The target is an AsnC family transcriptional regulator from bacteria.

Target sequence: MITSIILLNVVRTRINEIAEQLAGMDEVSEVYSVTGNYDLVAIVRVEHNDDLARLVTDQLVKIDGIEKTDTMLAFKAYSRHDLEAMFSL

Starting binder: PSPAERYRLAVVAEMRRPVRGLGDDEDGARRVARDTIIAHQDDPILMNALLNEADRQLFELRRRLEAAQ

Co-folded model of the target and the binder:
């Protein structure tokens, strides 16, 4: 399982449309409309690196109104469930 | 910059040339970008840089094609 965080700037009049389009993709777990230097944050989860490459080159690019992206590959996820399991023993 | 950083920058720079050299062939540019990203999937720092460069080049290409219509 590979997690990627994609920060997006989009055309202002199309933020909701683009967010809904992103959230409709099977690979996208969550989309947030945020404050700060970016407009949207998308959390992507796929099984293999080639799935991520296809998502970026074949699907993300086809969304009209995306002006800029900044993609980060996550090396490790930390969660309350994992932390609670470590300390519950 | 470290030798590994210089190498990664050089690979990213090479992606700019093949994608731009395809001109109006959007499908070809997507295939080259995808194949290059996959070829470096064992280096996650480089793979991430290639993902970002592919996005920049492909969005720029799409904008150019729309403007030229």

Every structure and every binding effect described here is computed; none has been measured.

### Round 1: N52Y

Once N52Y is in the sequence, affinity is predicted to be lower, and the starting design remains the current lead. Residue 52 lies on the binder's third helix. Its asparagine side chain hydrogen-bonds to the backbone of the target's T71 and rests against that residue. The tyrosine leans on the target's D70 instead, and the bond to T71 is gone. The binder's N48 also loses its bond to the T71 backbone, although D55 gains one there. A likely reason is that a bulky aromatic ring is a poor substitute for a compact amide beside this strand.

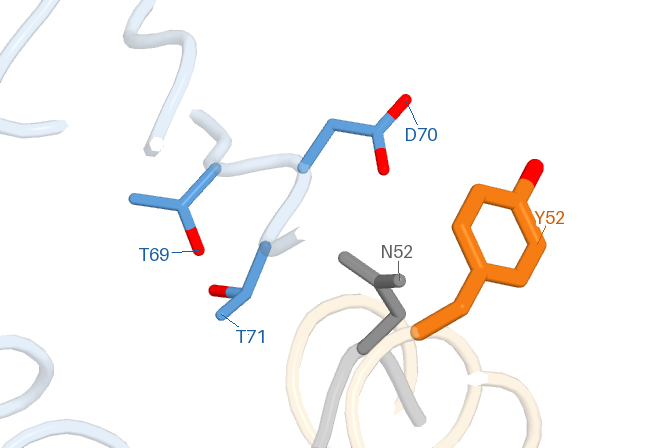
Close-up of N52Y beside the target's T69, D70 and T71, with the old side chain in gray, the new one in orange and the target in blue. Each close-up shows one of several predicted models, with close polar atoms joined by dashes; the text counts only contacts that most of the models share.

### Round 2: Q41Y + L58M + F59D

Now, when it comes to Q41Y + L58M + F59D, predicted binding to the target gets far worse, so the lead does not change. Q41 sits in the loop before helix 3, where it touches the target's N49 and bonds to it through its own backbone. On helix 3, L58 covers the target's T57 and V61, while F59 lies against L60, V61, I66 and T69. The model cannot place the triple variant reliably, so its new contacts are unknown. F59D may well contribute, since it puts a negative charge where an aromatic ring met largely nonpolar residues, but the three replacements are not separated.

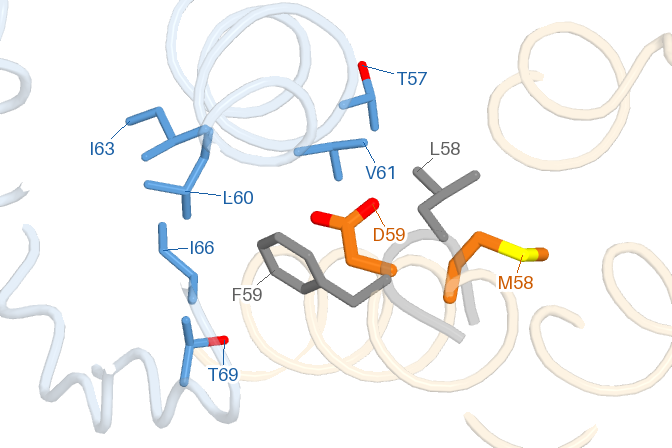
F59D and L58M laid onto the earlier design's pose, near the target's T57, L60, V61, I63, I66 and T69.

### Round 3: R34K

Binding after R34K is predicted to be about the same, and the current lead keeps its arginine. R34, on the binder's second helix, forms a salt bridge with the target's D58 and lies against A53, R54 and T57. Lysine keeps all of these contacts. Since both side chains are long and positively charged, either can plausibly serve opposite D58.

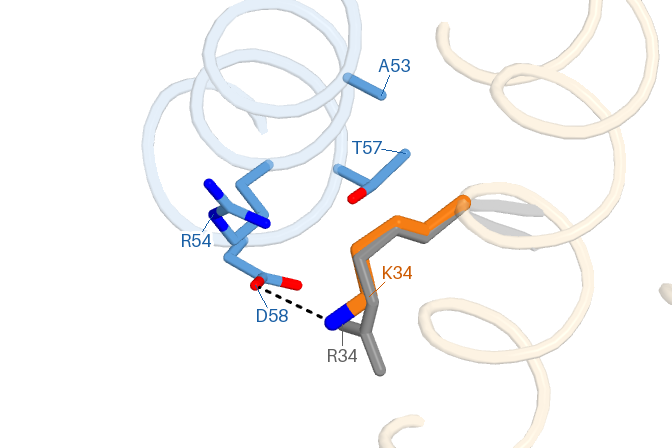
Close-up of R34K beside the target's A53, R54, T57 and D58.

### Round 4: E26S

Predicted binding with E26S holds at about the same level, and the replacement is not carried forward. Residue 26, near the start of helix 2, has no steady contact with the target as glutamate or as serine. The binder's R62 shifts in the model, gaining hydrogen bonds to the backbone of the target's I63 and I66 while leaving K62. The small effect fits a position at the margin of the interface.

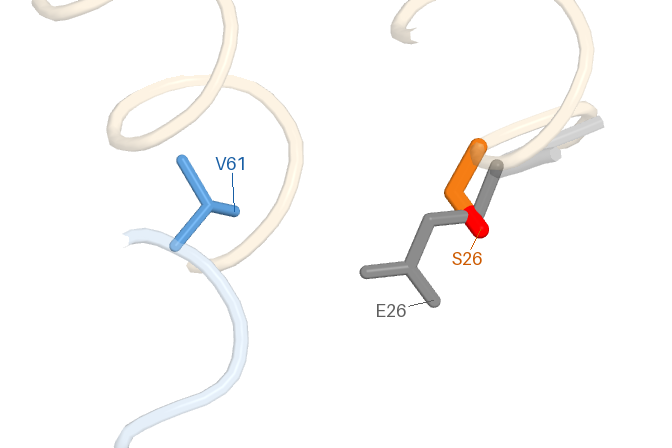
Close-up of E26S, with the target's V61 the only target residue drawn.

### Round 5: L51Y + F59A + E66I

Consequence of L51Y + F59A + E66I: severely weakened binding, according to the prediction, and the lead stands. All three residues are on helix 3. L51 nestles against the target's L52, V56 and L73; F59 covers L60, V61, I66 and T69; E66 brings a negative charge near the target's D64. The variant has no dependable modelled position, so its contacts cannot be compared. Cutting F59 back to alanine removes most of a large nonpolar surface, which may be part of the cause, but the round cannot assign shares.

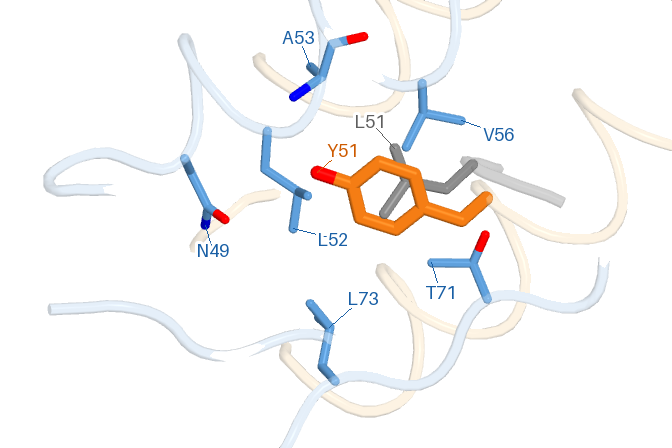
Close-up of L51Y near the target's N49, L52, A53, V56, T71 and L73.

### Round 6: R62Y

Here's the takeaway for R62Y: predicted binding holds roughly steady, and R62 stays in the lead. Toward the end of helix 3, this arginine forms a salt bridge with the target's D64 and lies along K62. Tyrosine gives up both contacts and settles against the target's V61. Contact between the ring and this nonpolar residue may offset the lost charge pairing.

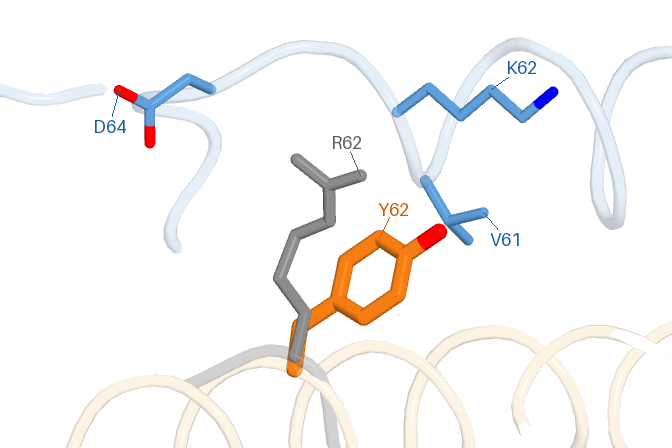
Close-up of R62Y beside the target's V61, K62 and D64.

### Round 7: D55S

Once D55S is in the sequence, affinity is predicted to be higher, and the variant becomes the current lead. Residue 55 is in the middle of helix 3, facing the target's strand. Aspartate hydrogen-bonds to the side chain of T69; serine keeps that bond and adds one to the T69 backbone. Nearby, the binder's N52 gains a bond to the target's D70, and F59 spreads onto E67 and K68, while N48 and L51 each lose a contact with L73. Serine may also suit the site because it carries no negative charge close to the target's acidic E67 and D70.

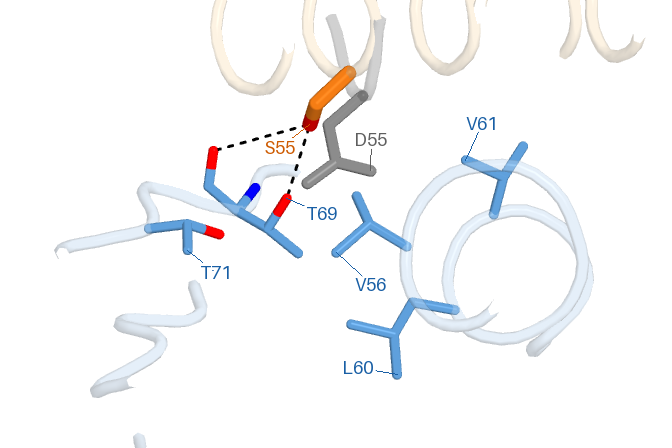
Close-up of D55S near the target's V56, L60, V61, T69 and T71.

### Round 8: P3E + A33F + S55D

Now, when it comes to P3E + A33F + S55D, predicted binding to the target gets worse, and the lead keeps S55. P3, on helix 1, is away from the target before and after. A33, on helix 2, only grazes the target's T57, and phenylalanine does no more. S55D restores the original aspartate, which keeps its bond to the T69 side chain but loses the one to the backbone. N52 also loses its bond to D70. This agrees with the previous round, though the other two replacements may contribute.

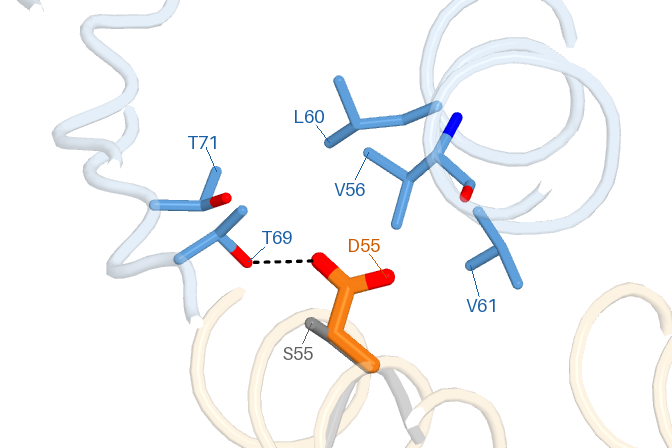
Close-up of S55D near the target's V56, L60, V61, T69 and T71.

### Round 9: I38K + M47L + F59T

Binding after I38K + M47L + F59T is predicted to be far weaker, so none of the three enters the lead. I38, on helix 2, rests on the target's D50 and A53; lysine keeps only a faint touch on D50. M47, at the start of helix 3, meets N49 and L73, and leucine still does. F59 spans V61, I66, E67, K68 and T69, whereas threonine makes only slight contact with the first three. The loss of nonpolar surface at 38 and 59 is a reasonable suspect, but the effects remain entangled.

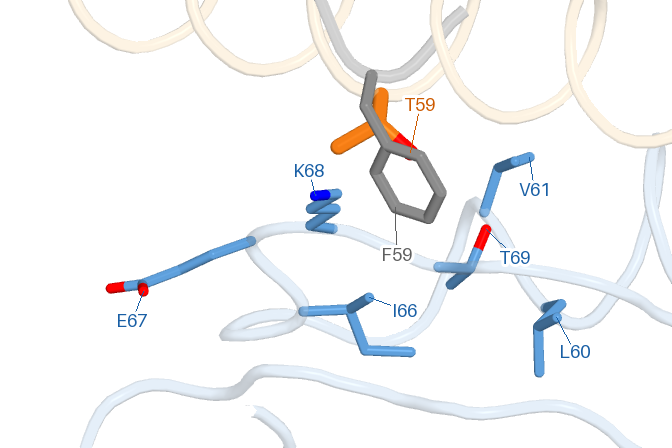
Close-up of F59T near the target's L60, V61, I66, E67, K68 and T69.

### Round 10: P44F + L51H + N52S

Predicted binding with P44F + L51H + N52S worsens greatly, and the current lead is unchanged. These residues line the binder's third helix. P44 touches the target's F75, L51 lies against L52, V56 and T71, and N52 hydrogen-bonds to D70 and to the backbone of T71. No trustworthy placement emerges for the variant. Histidine is more polar than leucine and may fit poorly among the nonpolar neighbors of residue 51, but no replacement is tested alone here.

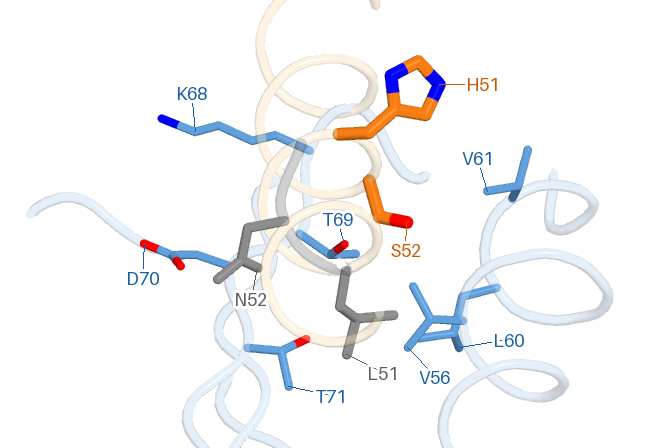
L51H and N52S laid onto the earlier design's pose, near the target's V56, L60, V61, K68, T69, D70 and T71.

### Round 11: N48R

Consequence of N48R: binding preserved at about the same predicted level, with N48 retained in the lead. From helix 3, N48 hydrogen-bonds to the backbone of the target's T71 and touches L73. Arginine keeps the backbone bond, adds a salt bridge with D70 and lies against M72 instead. Elsewhere, L51 leaves L52 and F59 leaves E67. The new charge pairing may be balanced by these losses.

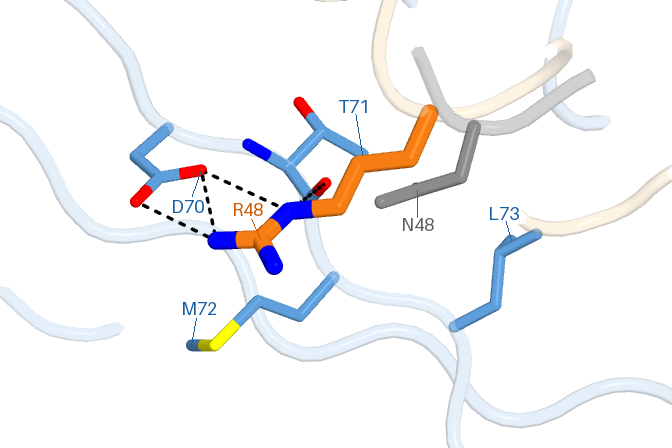
Close-up of N48R beside the target's D70, T71, M72 and L73.

### Round 12: Q41Y + M47W + E66S

Here's the takeaway for Q41Y + M47W + E66S: predicted binding deteriorates greatly, and the lead stays put. In the loop, Y41 makes only marginal contact with the target's N49, where Q41 rested firmly. On helix 3, W47 still meets N49 and L73 and adds L52, while S66 removes a negative charge near D64. Meanwhile, the binder's I37 and I38 both lose the target's A53. The larger rings at 41 and 47 may disturb this packing, though the round does not show which replacement matters.

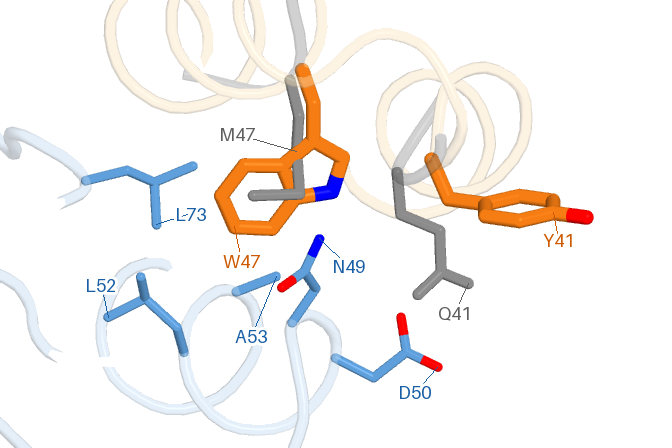
Close-up of M47W and Q41Y near the target's N49, D50, L52, A53 and L73.

### Round 13: Y7R + E14R + E26M

Once Y7R + E14R + E26M is in the sequence, affinity is predicted to be higher, and all three replacements join the current lead. Residues 7 and 14 are on helix 1, away from the target before and after. On helix 2, M26 gains a faint touch on the target's V61, where E26 had no steady contact. The binder's P44 loses F75. These contacts do not account for the gain, and it cannot be credited to any one replacement.

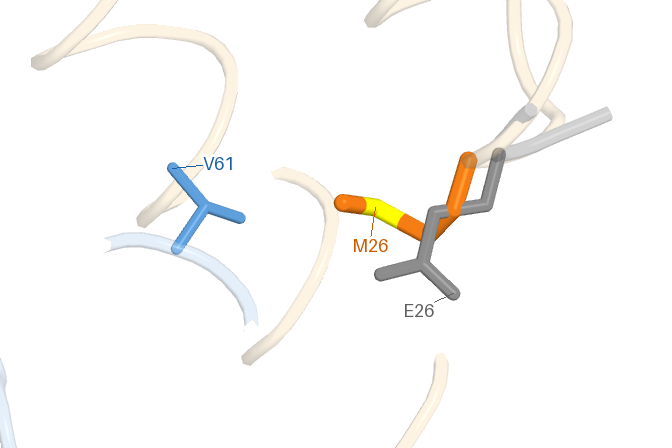
Close-up of E26M beside the target's V61.

### Round 14: L9A

Now, when it comes to L9A, predicted binding to the target stays about where it was, and L9 remains in the lead. This helix 1 residue does not reach the target as leucine or as alanine. Farther away, the salt bridge to the target's D58 passes from the binder's R34 to R30, and Q41 gains a hydrogen bond to N49. The exchange of one arginine for another fits the small net effect.

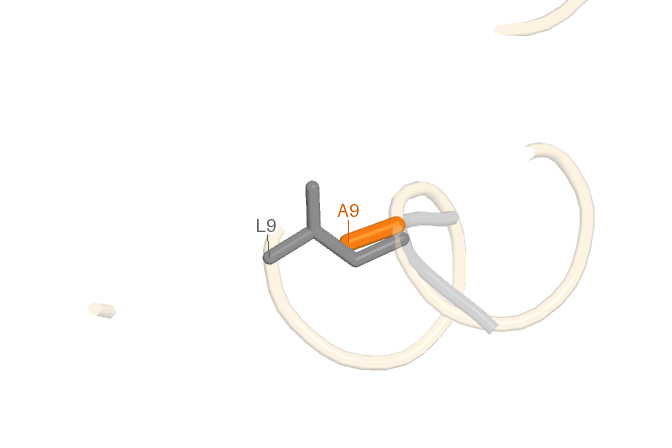
Close-up of L9A, with no target residue close enough to be drawn.

### Round 15: L58W

Binding after L58W is predicted to be far weaker, and the lead keeps its leucine. L58, on helix 3, fits against the target's T57 and V61. Tryptophan holds on to V61 but loses T57. Contacts gained by the binder's R34, Q41 and P44 do not rescue the prediction. The likeliest explanation is size: the indole is much larger than the side chain it replaces.

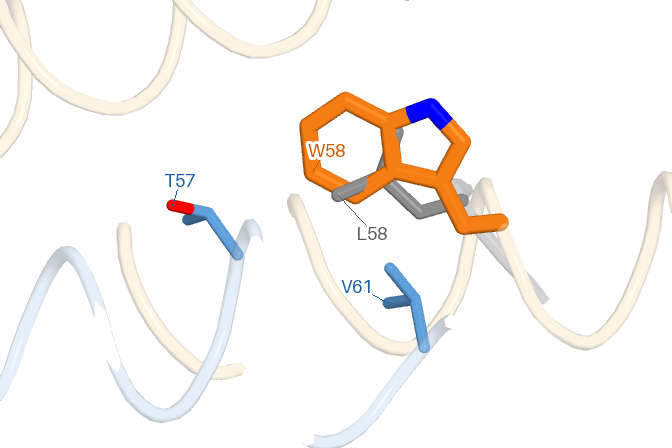
Close-up of L58W beside the target's T57 and V61.

### Round 16: P3E + L9A + P18S

Predicted binding with P3E + L9A + P18S improves, and the trio is carried forward in the new current lead. All three residues are on helix 1, and none has a steady target contact before or after. Elsewhere, Q41 gains a hydrogen bond to the target's N49, P44 regains F75 and N48 bonds to the L73 backbone, while R30, M47 and L51 each lose a contact. L9A alone made little difference, so the gain may come from P3E, P18S or the combination; the contacts do not settle it.

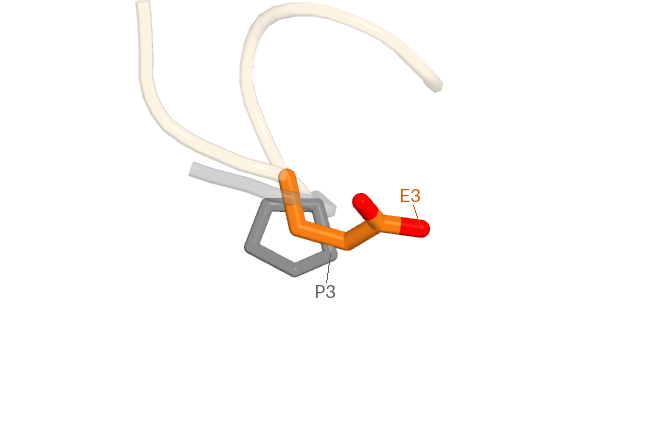
Close-up of P3E, with no target residue close enough to be drawn.

### Round 17: F59I

Consequence of F59I: weakened binding, by prediction, so F59 stays. On helix 3, the phenylalanine reaches the target's V61, I66, E67, K68 and T69. Isoleucine keeps V61, E67 and K68 but loses I66 and T69. Although it is also nonpolar, its smaller side chain probably covers less of this surface than the aromatic ring.

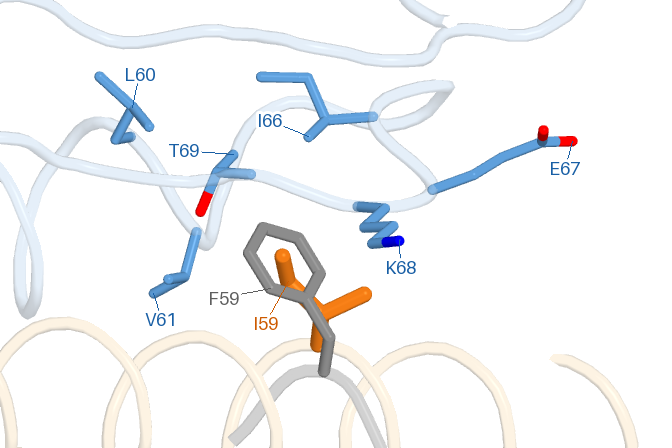
Close-up of F59I near the target's L60, V61, I66, E67, K68 and T69.

### The resulting design and what the target favors

The best design overall is the lead from round 16, which combines D55S, Y7R + E14R + E26M and P3E + L9A + P18S. Its predicted binding is far stronger than that of the starting design.

Best design: PSEAERRRAAVVARMRRSVRGLGDDMDGARRVARDTIIAHQDDPILMNALLNEASRQLFELRRRLEAAQ

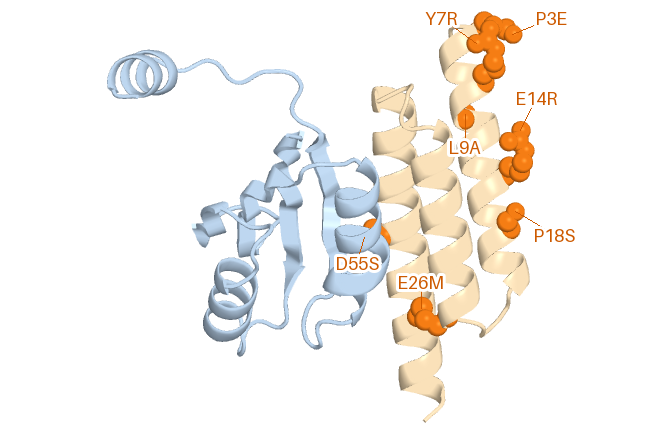
The whole complex, with the target in pale blue, the binder in pale orange and the side chains that differ from the start as orange spheres.

The predictions favor a binder whose third helix carries most of the interface. Position 59 wants a large aromatic side chain across the target's V61, I66 and T69: isoleucine alone is worse, and aspartate, alanine and threonine appear only in groups that fare far worse. Position 58 favors leucine against T57 and V61, and tryptophan is best avoided. Nonpolar residues at 38, 47 and 51 also look worth keeping, though their replacements were tested only in groups.

Along the target's strand, small or compact polar side chains do well. Serine at 55 bonds to T69 and is favored over aspartate, while asparagine at 52 is favored over tyrosine beside T71. Position 48 is more permissive, accepting asparagine or arginine. On helix 2, a positive charge at 34 suits the target's D58, whether from arginine or lysine. Position 62 accepts either arginine or tyrosine.

Tyrosine at 41 is a doubtful choice, having appeared only in two groups with large losses. Away from the interface, changes on helix 1 accompany predicted gains, but their individual contributions remain unresolved.